A binder at this site on the prophage protein faced a mixed chemical problem. The surface was built mostly from β-strands, where alanine, valine and proline lay among long, charged side chains, so covering nonpolar carbon risked cutting polar groups off from water. All structures and effects on binding described here were inferred by computation, and none was measured.

Target sequence: MRTLKFIITAQAITKDPDCDFSGIVAGTEGYLRAEFLFSEEWAGCRMAAVFSGMRKEYPQPIKNGSCVIPAEALTWDNFGVRVVGQRDGYRITTNEIKVKQERK

Starting minibinder, 83 residues: EDPLVRAMKGLVRKGEVSYSAIMDLAISALIKFQIDEPRERAAFSRHQEFLHNARDNFEGRKEAAKAFIPFLREVVAARRRQQ

This is the structural model for those sequences.
């Protein structure tokens, strides 16, 4: 199990600079998780991460700040991730960032 | 009737069945109802895959949205029974 860590500040998602994002190999299944640290704008929200690959989106509910990265998104030389949060009358989403995958 | 169910029905009625419009409502439902129970997640994934396979076909996207409506109604009903 490997965890990729992301920091979410307002509507910006970035890679955690202290997390190693190297050596992620395409075709992985059941191995990768994502963990998210949220700024105060997200307080009280229920959240989902939206992983994308090959023009298809794969939403995953975020529970306790984390989720599985779905294998369907792990098939190309990168995958996209954005996060959506929602509560009564309030919805916030981030930009999308790309995470590189390597051939090995 | 739940506002997300009403919104999905509205997309079908108006023919506003773009991939992004349907997916946005699906994401909202995933969040609102915390669809994480294995059977519900499997059903959600089947509807999502149907939409993916119909991405470039208007009639297919319309059918995907129509099929999603009874699933959403079941989720709403299940949540009401848990209250």

The binder met the target with helix 2, helix 3 and the adjoining loops. Each mutant carried one replacement, made in the best design so far and compared with it.

## Mutant 1: R41L

Arg41, in binder helix 3, formed a hydrogen bond with target Gln60 and was replaced by leucine. The modelled interface improved, and R41L was carried forward.

Leu41 rested against target Pro61, as did binder Asp36. Binder Gln34 gained a hydrogen bond to target Arg46, while binder Gln48 lost contact with target Tyr58. Covering the proline ring was probably worth more than a hydrogen bond from a flexible arginine, and removing a positive charge near a target rich in lysine and arginine may also have helped.

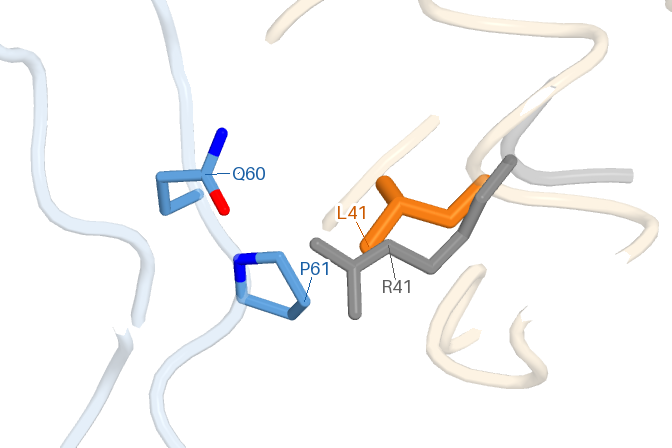
R41L beside target Gln60 and Pro61, with the old side chain in gray, the new one in orange and target residues in blue. Throughout, dashed lines are the polar contacts of just the one model drawn; the text counts only contacts that most of the models share.

## Mutant 2: H52N

Asparagine took the place of His52, a helix 3 residue that touched target Lys56 and Tyr58 and hydrogen-bonded to the backbone of Glu57. This improved the modelled interface, so H52N joined R41L.

Asn52 kept the backbone bond and the Lys56 contact but no longer reached Tyr58, which binder Gln48 touched again. Binder Tyr19 settled against target Glu57, and binder Asn53 gained a hydrogen bond to target Lys56. The smaller amide may have preserved the useful bond while letting its neighbours fit more closely.

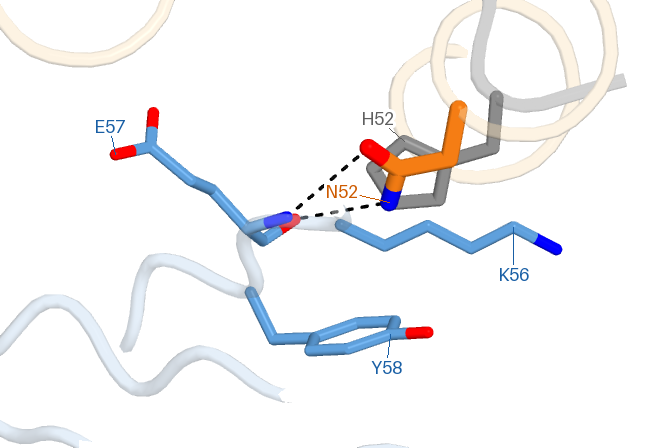
H52N with target Lys56, Glu57 and Tyr58.

## Mutant 3: I22V

Ile22, in helix 2, had no lasting contact with the target and was shortened to valine. The modelled interface was essentially unchanged, and isoleucine stayed. Val22 did not engage the target either, which probably explains why one carbon fewer mattered little.

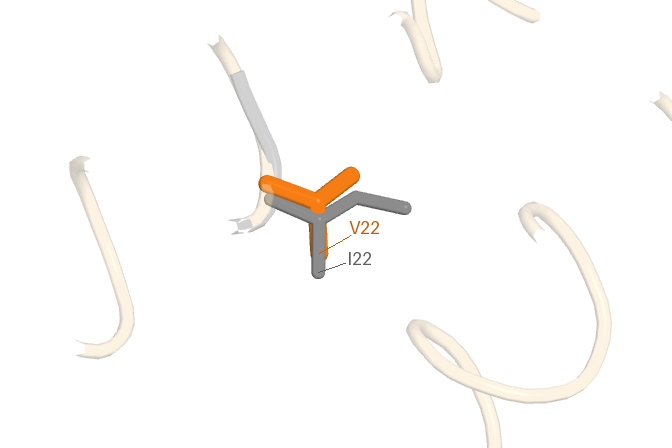
I22V, with no target residue near enough to be drawn.

## Mutant 4: M23Y

Met23 of helix 2, which lay against target Glu57 and Pro59, became tyrosine. The modelled interface deteriorated sharply, and the replacement was dropped.

Tyr23 touched the same two residues, but binder Tyr19 lost both its packing and its backbone hydrogen bond with target Glu57, and binder Ile27 parted from target Val50. The rigid ring apparently fitted poorly where flexible methionine had lain, displacing neighbouring contacts.

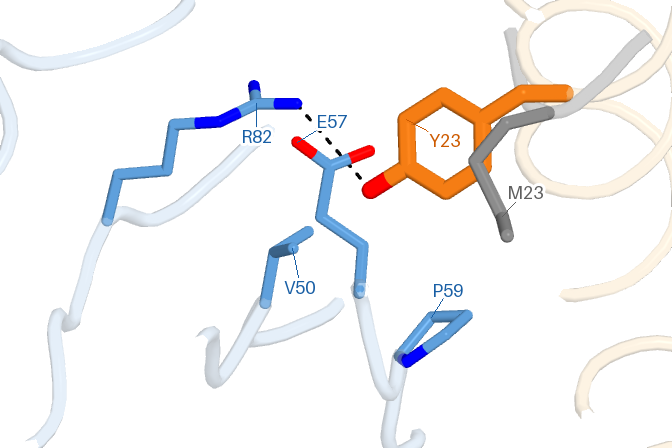
M23Y with target Val50, Glu57, Pro59 and Arg82.

## Mutant 5: I35M

In the loop after helix 2, Ile35 only grazed target Pro61. Changing it to methionine left the modelled interface much as it was, and the change was not kept. Met35 merely brushed the same proline, suggesting that extra length offered little at this peripheral position.

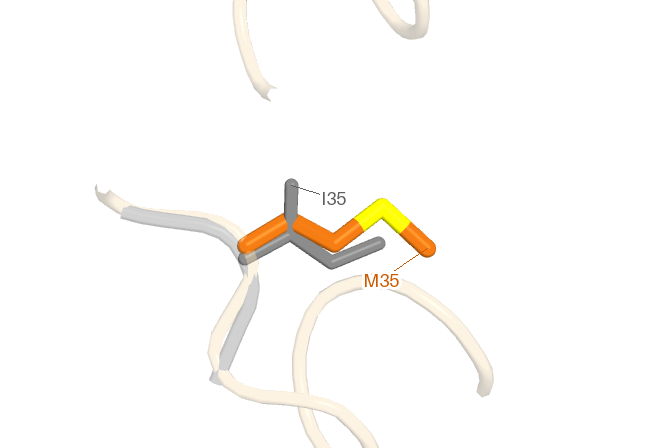
I35M, with no target residue within drawing distance.

## Mutant 6: Q48V

Gln48, in helix 3, by now leaned on target Tyr58 and Pro59. With valine there, the modelled interface improved, and Q48V was carried forward alongside R41L and H52N.

Val48 touched only Pro59, so added contacts did not explain the gain. A compact hydrocarbon may have suited the proline ring better than glutamine, whose amide is costly to remove from water and whose flexible chain loses more freedom on binding.

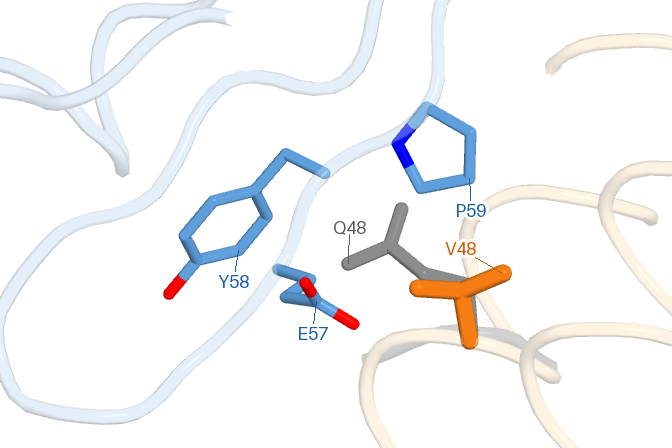
Q48V with target Glu57, Tyr58 and Pro59.

## Mutant 7: R55Y

Tyrosine replaced binder Arg55, in the loop after helix 3. This arginine had lain against the target's own Arg55 and hydrogen-bonded to its backbone, bringing two positive charges together. The modelled interface held level, and arginine was retained.

Tyr55 packed against target Arg55 and Lys56, and the backbone of binder Asn52 gained a hydrogen bond to Lys56. However, binder Asp56 lost its salt bridge to target Arg55, binder Asn53 its bond to Lys56, and binder Tyr19 its packing against Glu57. These losses plausibly cancelled the relief from charge repulsion.

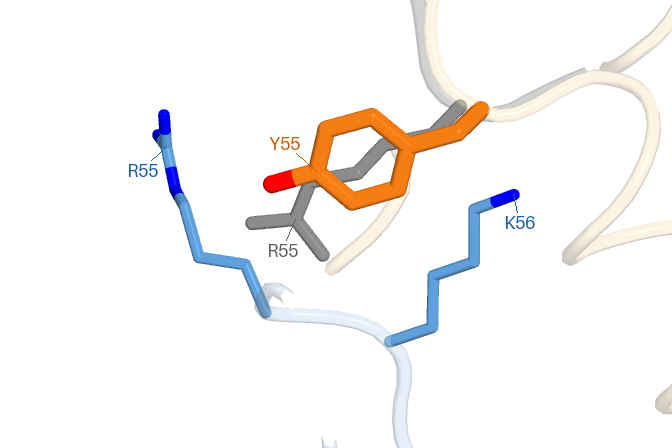
Binder R55Y with target Arg55 and Lys56.

## Mutant 8: L30D

Leu30, in helix 2, spanned target Pro59, Gln60 and Pro61 and was exchanged for aspartate. A large deterioration of the modelled interface followed, and leucine stayed.

The binder could not be placed reliably on the target, so no new contacts could be assigned. The likely cause was the loss of nonpolar packing, together with the cost of burying a carboxylate against prolines, which cannot donate hydrogen bonds.

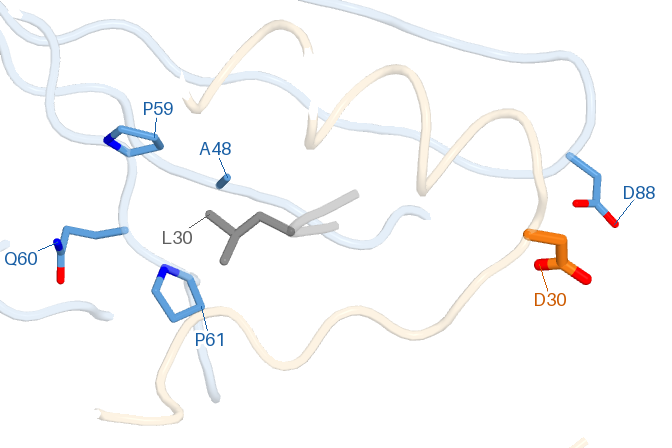
L30D laid onto the earlier design's pose, with target Ala48, Pro59, Gln60, Pro61 and Asp88.

## Mutant 9: L30M

The same Leu30, lying across target Pro59, Gln60 and Pro61, was next changed to methionine. There was no appreciable change in the modelled interface, and L30M was set aside.

Met30 kept those contacts and also reached target Ala48. Taken with the aspartate result, this suggested that the position needed a sizeable nonpolar side chain but allowed some freedom in shape.

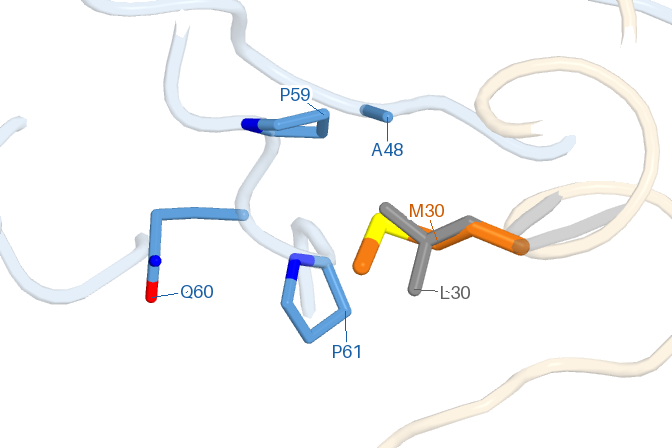
L30M with target Ala48, Pro59, Gln60 and Pro61.

## Mutant 10: D36F

Phenylalanine was substituted for Asp36, a binder loop residue resting on target Pro61. The modelled interface neither improved nor deteriorated noticeably, so aspartate remained.

Phe36 extended across target Pro61, Ile62 and Lys63. The wider contact brought no predicted benefit, perhaps because a ring on a loop at the rim stayed partly exposed to water.

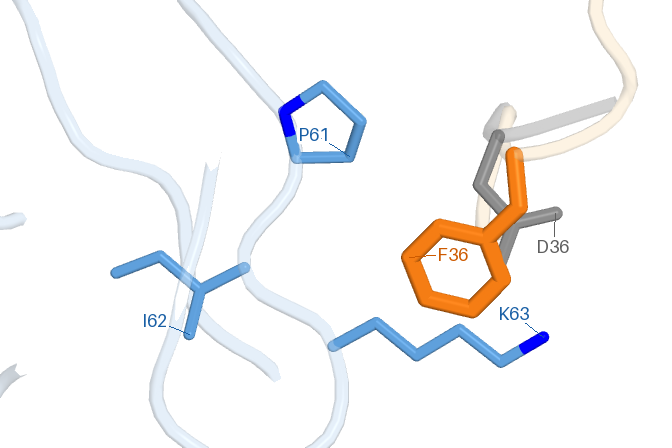
D36F with target Pro61, Ile62 and Lys63.

## Mutant 11: F44Y

Phe44 of helix 3, which pressed against target Pro59, gained a hydroxyl by becoming tyrosine. The modelled interface came out about the same, and phenylalanine was kept.

Tyr44 made only glancing contact with Pro59, and binder Ile31 lost touch with target Met47. The contacts did not explain why these losses were tolerated.

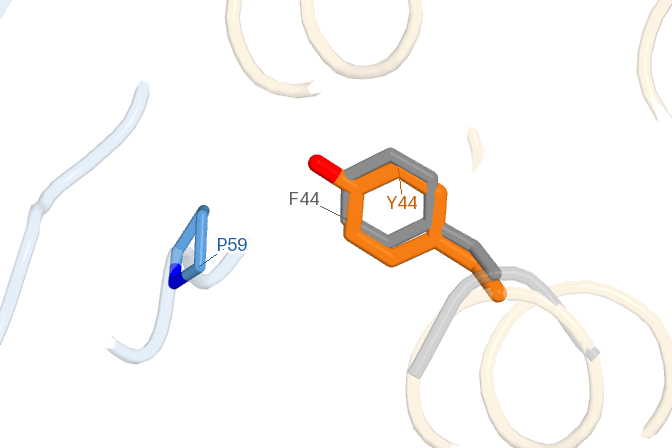
F44Y with target Pro59.

## Mutant 12: N52S

Binder Asn52, which touched target Lys56 and hydrogen-bonded to the backbone of Glu57, was replaced by serine. The modelled interface deteriorated, and asparagine stayed.

Ser52 still touched Lys56 but lacked the backbone bond. Binder Tyr19 gained a hydrogen bond to target Glu57, while binder Met23 lost contact with that residue. Histidine and asparagine had both reached the target backbone, whereas serine was probably too short. Asparagine seemed to offer enough reach without the bulk of histidine.

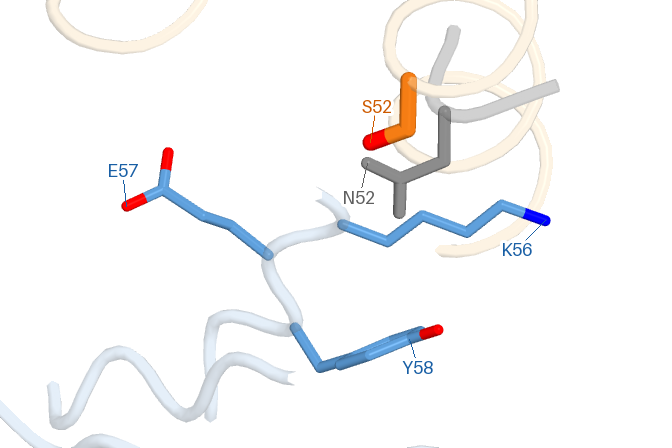
N52S with target Lys56, Glu57 and Tyr58.

## Mutant 13: M23Y

Binder Met23, in contact with target Glu57 and Pro59, was changed to tyrosine in the design that now included Val48. As in mutant 4, the modelled interface deteriorated severely, and methionine was retained.

Tyr23 touched target Val50 as well as Glu57 and Pro59, but binder Tyr19 again lost its packing against Glu57. That shared loss supported the idea that the ring disturbed the fit around it.

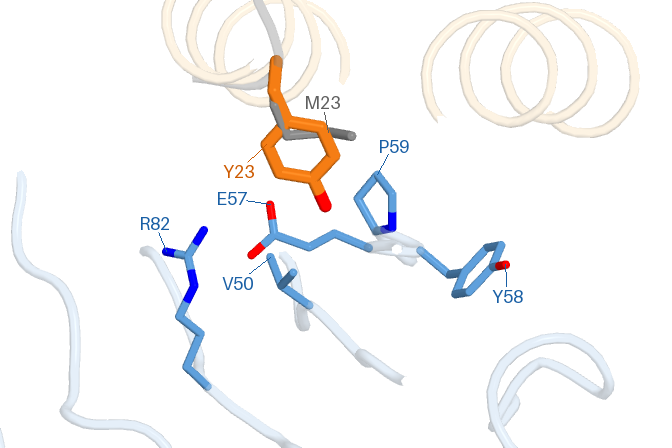
M23Y with target Val50, Glu57, Tyr58, Pro59 and Arg82.

## Mutant 14: Y19W

Tyr19, in helix 2, lay against target Glu57 and hydrogen-bonded to its backbone. Replacing it with tryptophan made little difference to the modelled interface, and tyrosine stayed.

Trp19 lacked the hydrogen bond but covered target Lys56 as well as Glu57. Packing of the broader ring along these side chains may have made up for the missing bond.

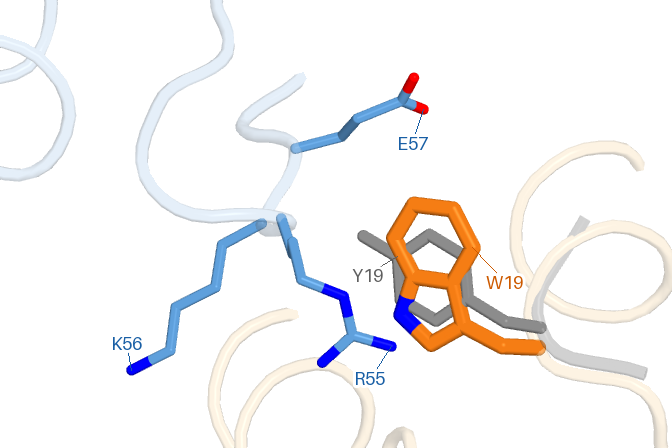
Y19W with target Arg55, Lys56 and Glu57.

## Mutant 15: I31N

Ile31 of helix 2, nestled among target Arg46, Met47, Ala48, Val84 and Gln86, became asparagine. The modelled interface remained about level, and the replacement was not adopted.

Asn31 still touched Arg46, Met47 and Gln86, and it hydrogen-bonded to Gln86 and to the backbones of Ala48 and Val84. These partners probably repaid the cost of burying an amide, making it an even trade for nonpolar packing.

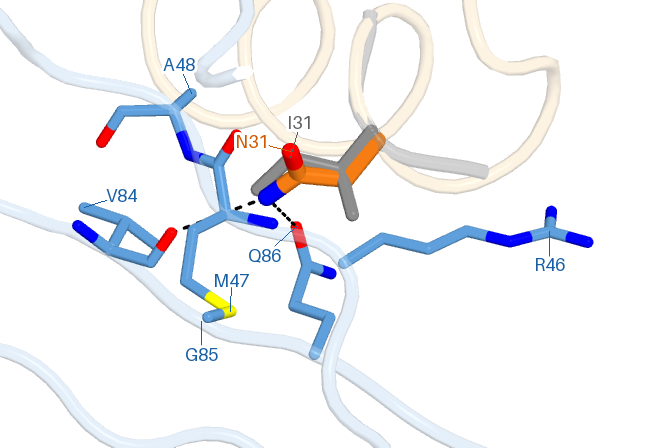
I31N with target Arg46, Met47, Ala48, Val84 and Gln86.

## Mutant 16: D56Y

Asp56, in the loop after helix 3, formed a salt bridge with target Arg55 and was replaced by tyrosine. The modelled interface showed no clear change, so aspartate was kept.

Tyr56 scarcely reached target Arg55, but the charge of binder Arg55 no longer sat close to it either. Losing an attraction and a repulsion together may have left the balance intact.

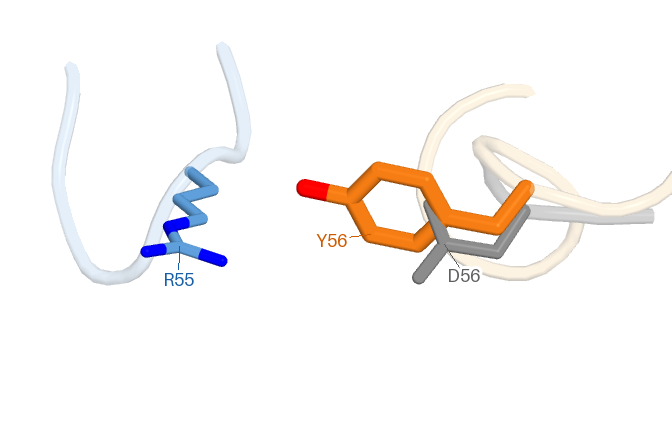
D56Y with target Arg55.

## The resulting design and the target's preferences

The best design overall was mutant 6, carrying R41L, H52N and Q48V. Its modelled interface was greatly improved over the start and was predicted with confidence.

Final sequence: EDPLVRAMKGLVRKGEVSYSAIMDLAISALIKFQIDEPRELAAFSRHVEFLNNARDNFEGRKEAAKAFIPFLREVVAARRRQQ

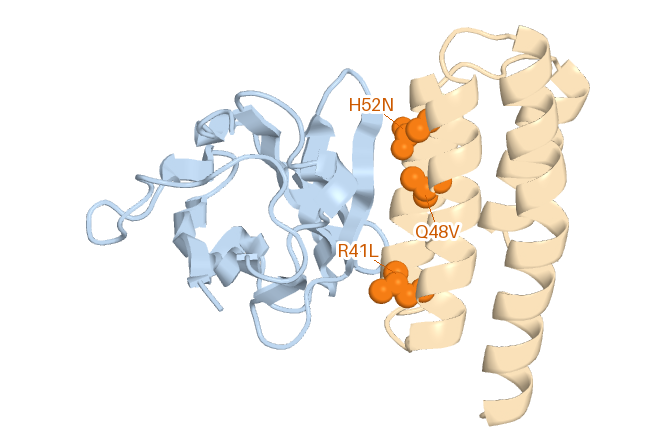
The whole final complex, with the target in pale blue, the binder in pale orange and side chains that differ from the start as orange spheres.

The predictions favored nonpolar cover over target Pro59 and Pro61, supplied by binder Met23, Ile27, Leu30, Leu41, Phe44 and Val48. Position 30 accepted leucine or methionine, position 23 preferred flexible methionine to tyrosine, and positions 41 and 48 did better with aliphatic side chains than with long polar ones.

Beside this patch, they favored a compact residue at binder position 52 that could still hydrogen-bond to the backbone of target Glu57, with asparagine the best of those tried. Position 19 accepted tyrosine or tryptophan, and position 31 either isoleucine or an asparagine with hydrogen-bond partners. Binder Ser28 bonded to target Gln86 and Arg91, and binder Gln34 and the Lys32 backbone to target Arg46, though these positions, like Ile27, were never varied.

The changes to avoid, by these predictions, were aspartate at 30, tyrosine at 23 and a side chain as short as serine at 52. Longer or aromatic side chains at binder loop positions 35, 36, 55 and 56 were tolerated but offered no computed gain in binding.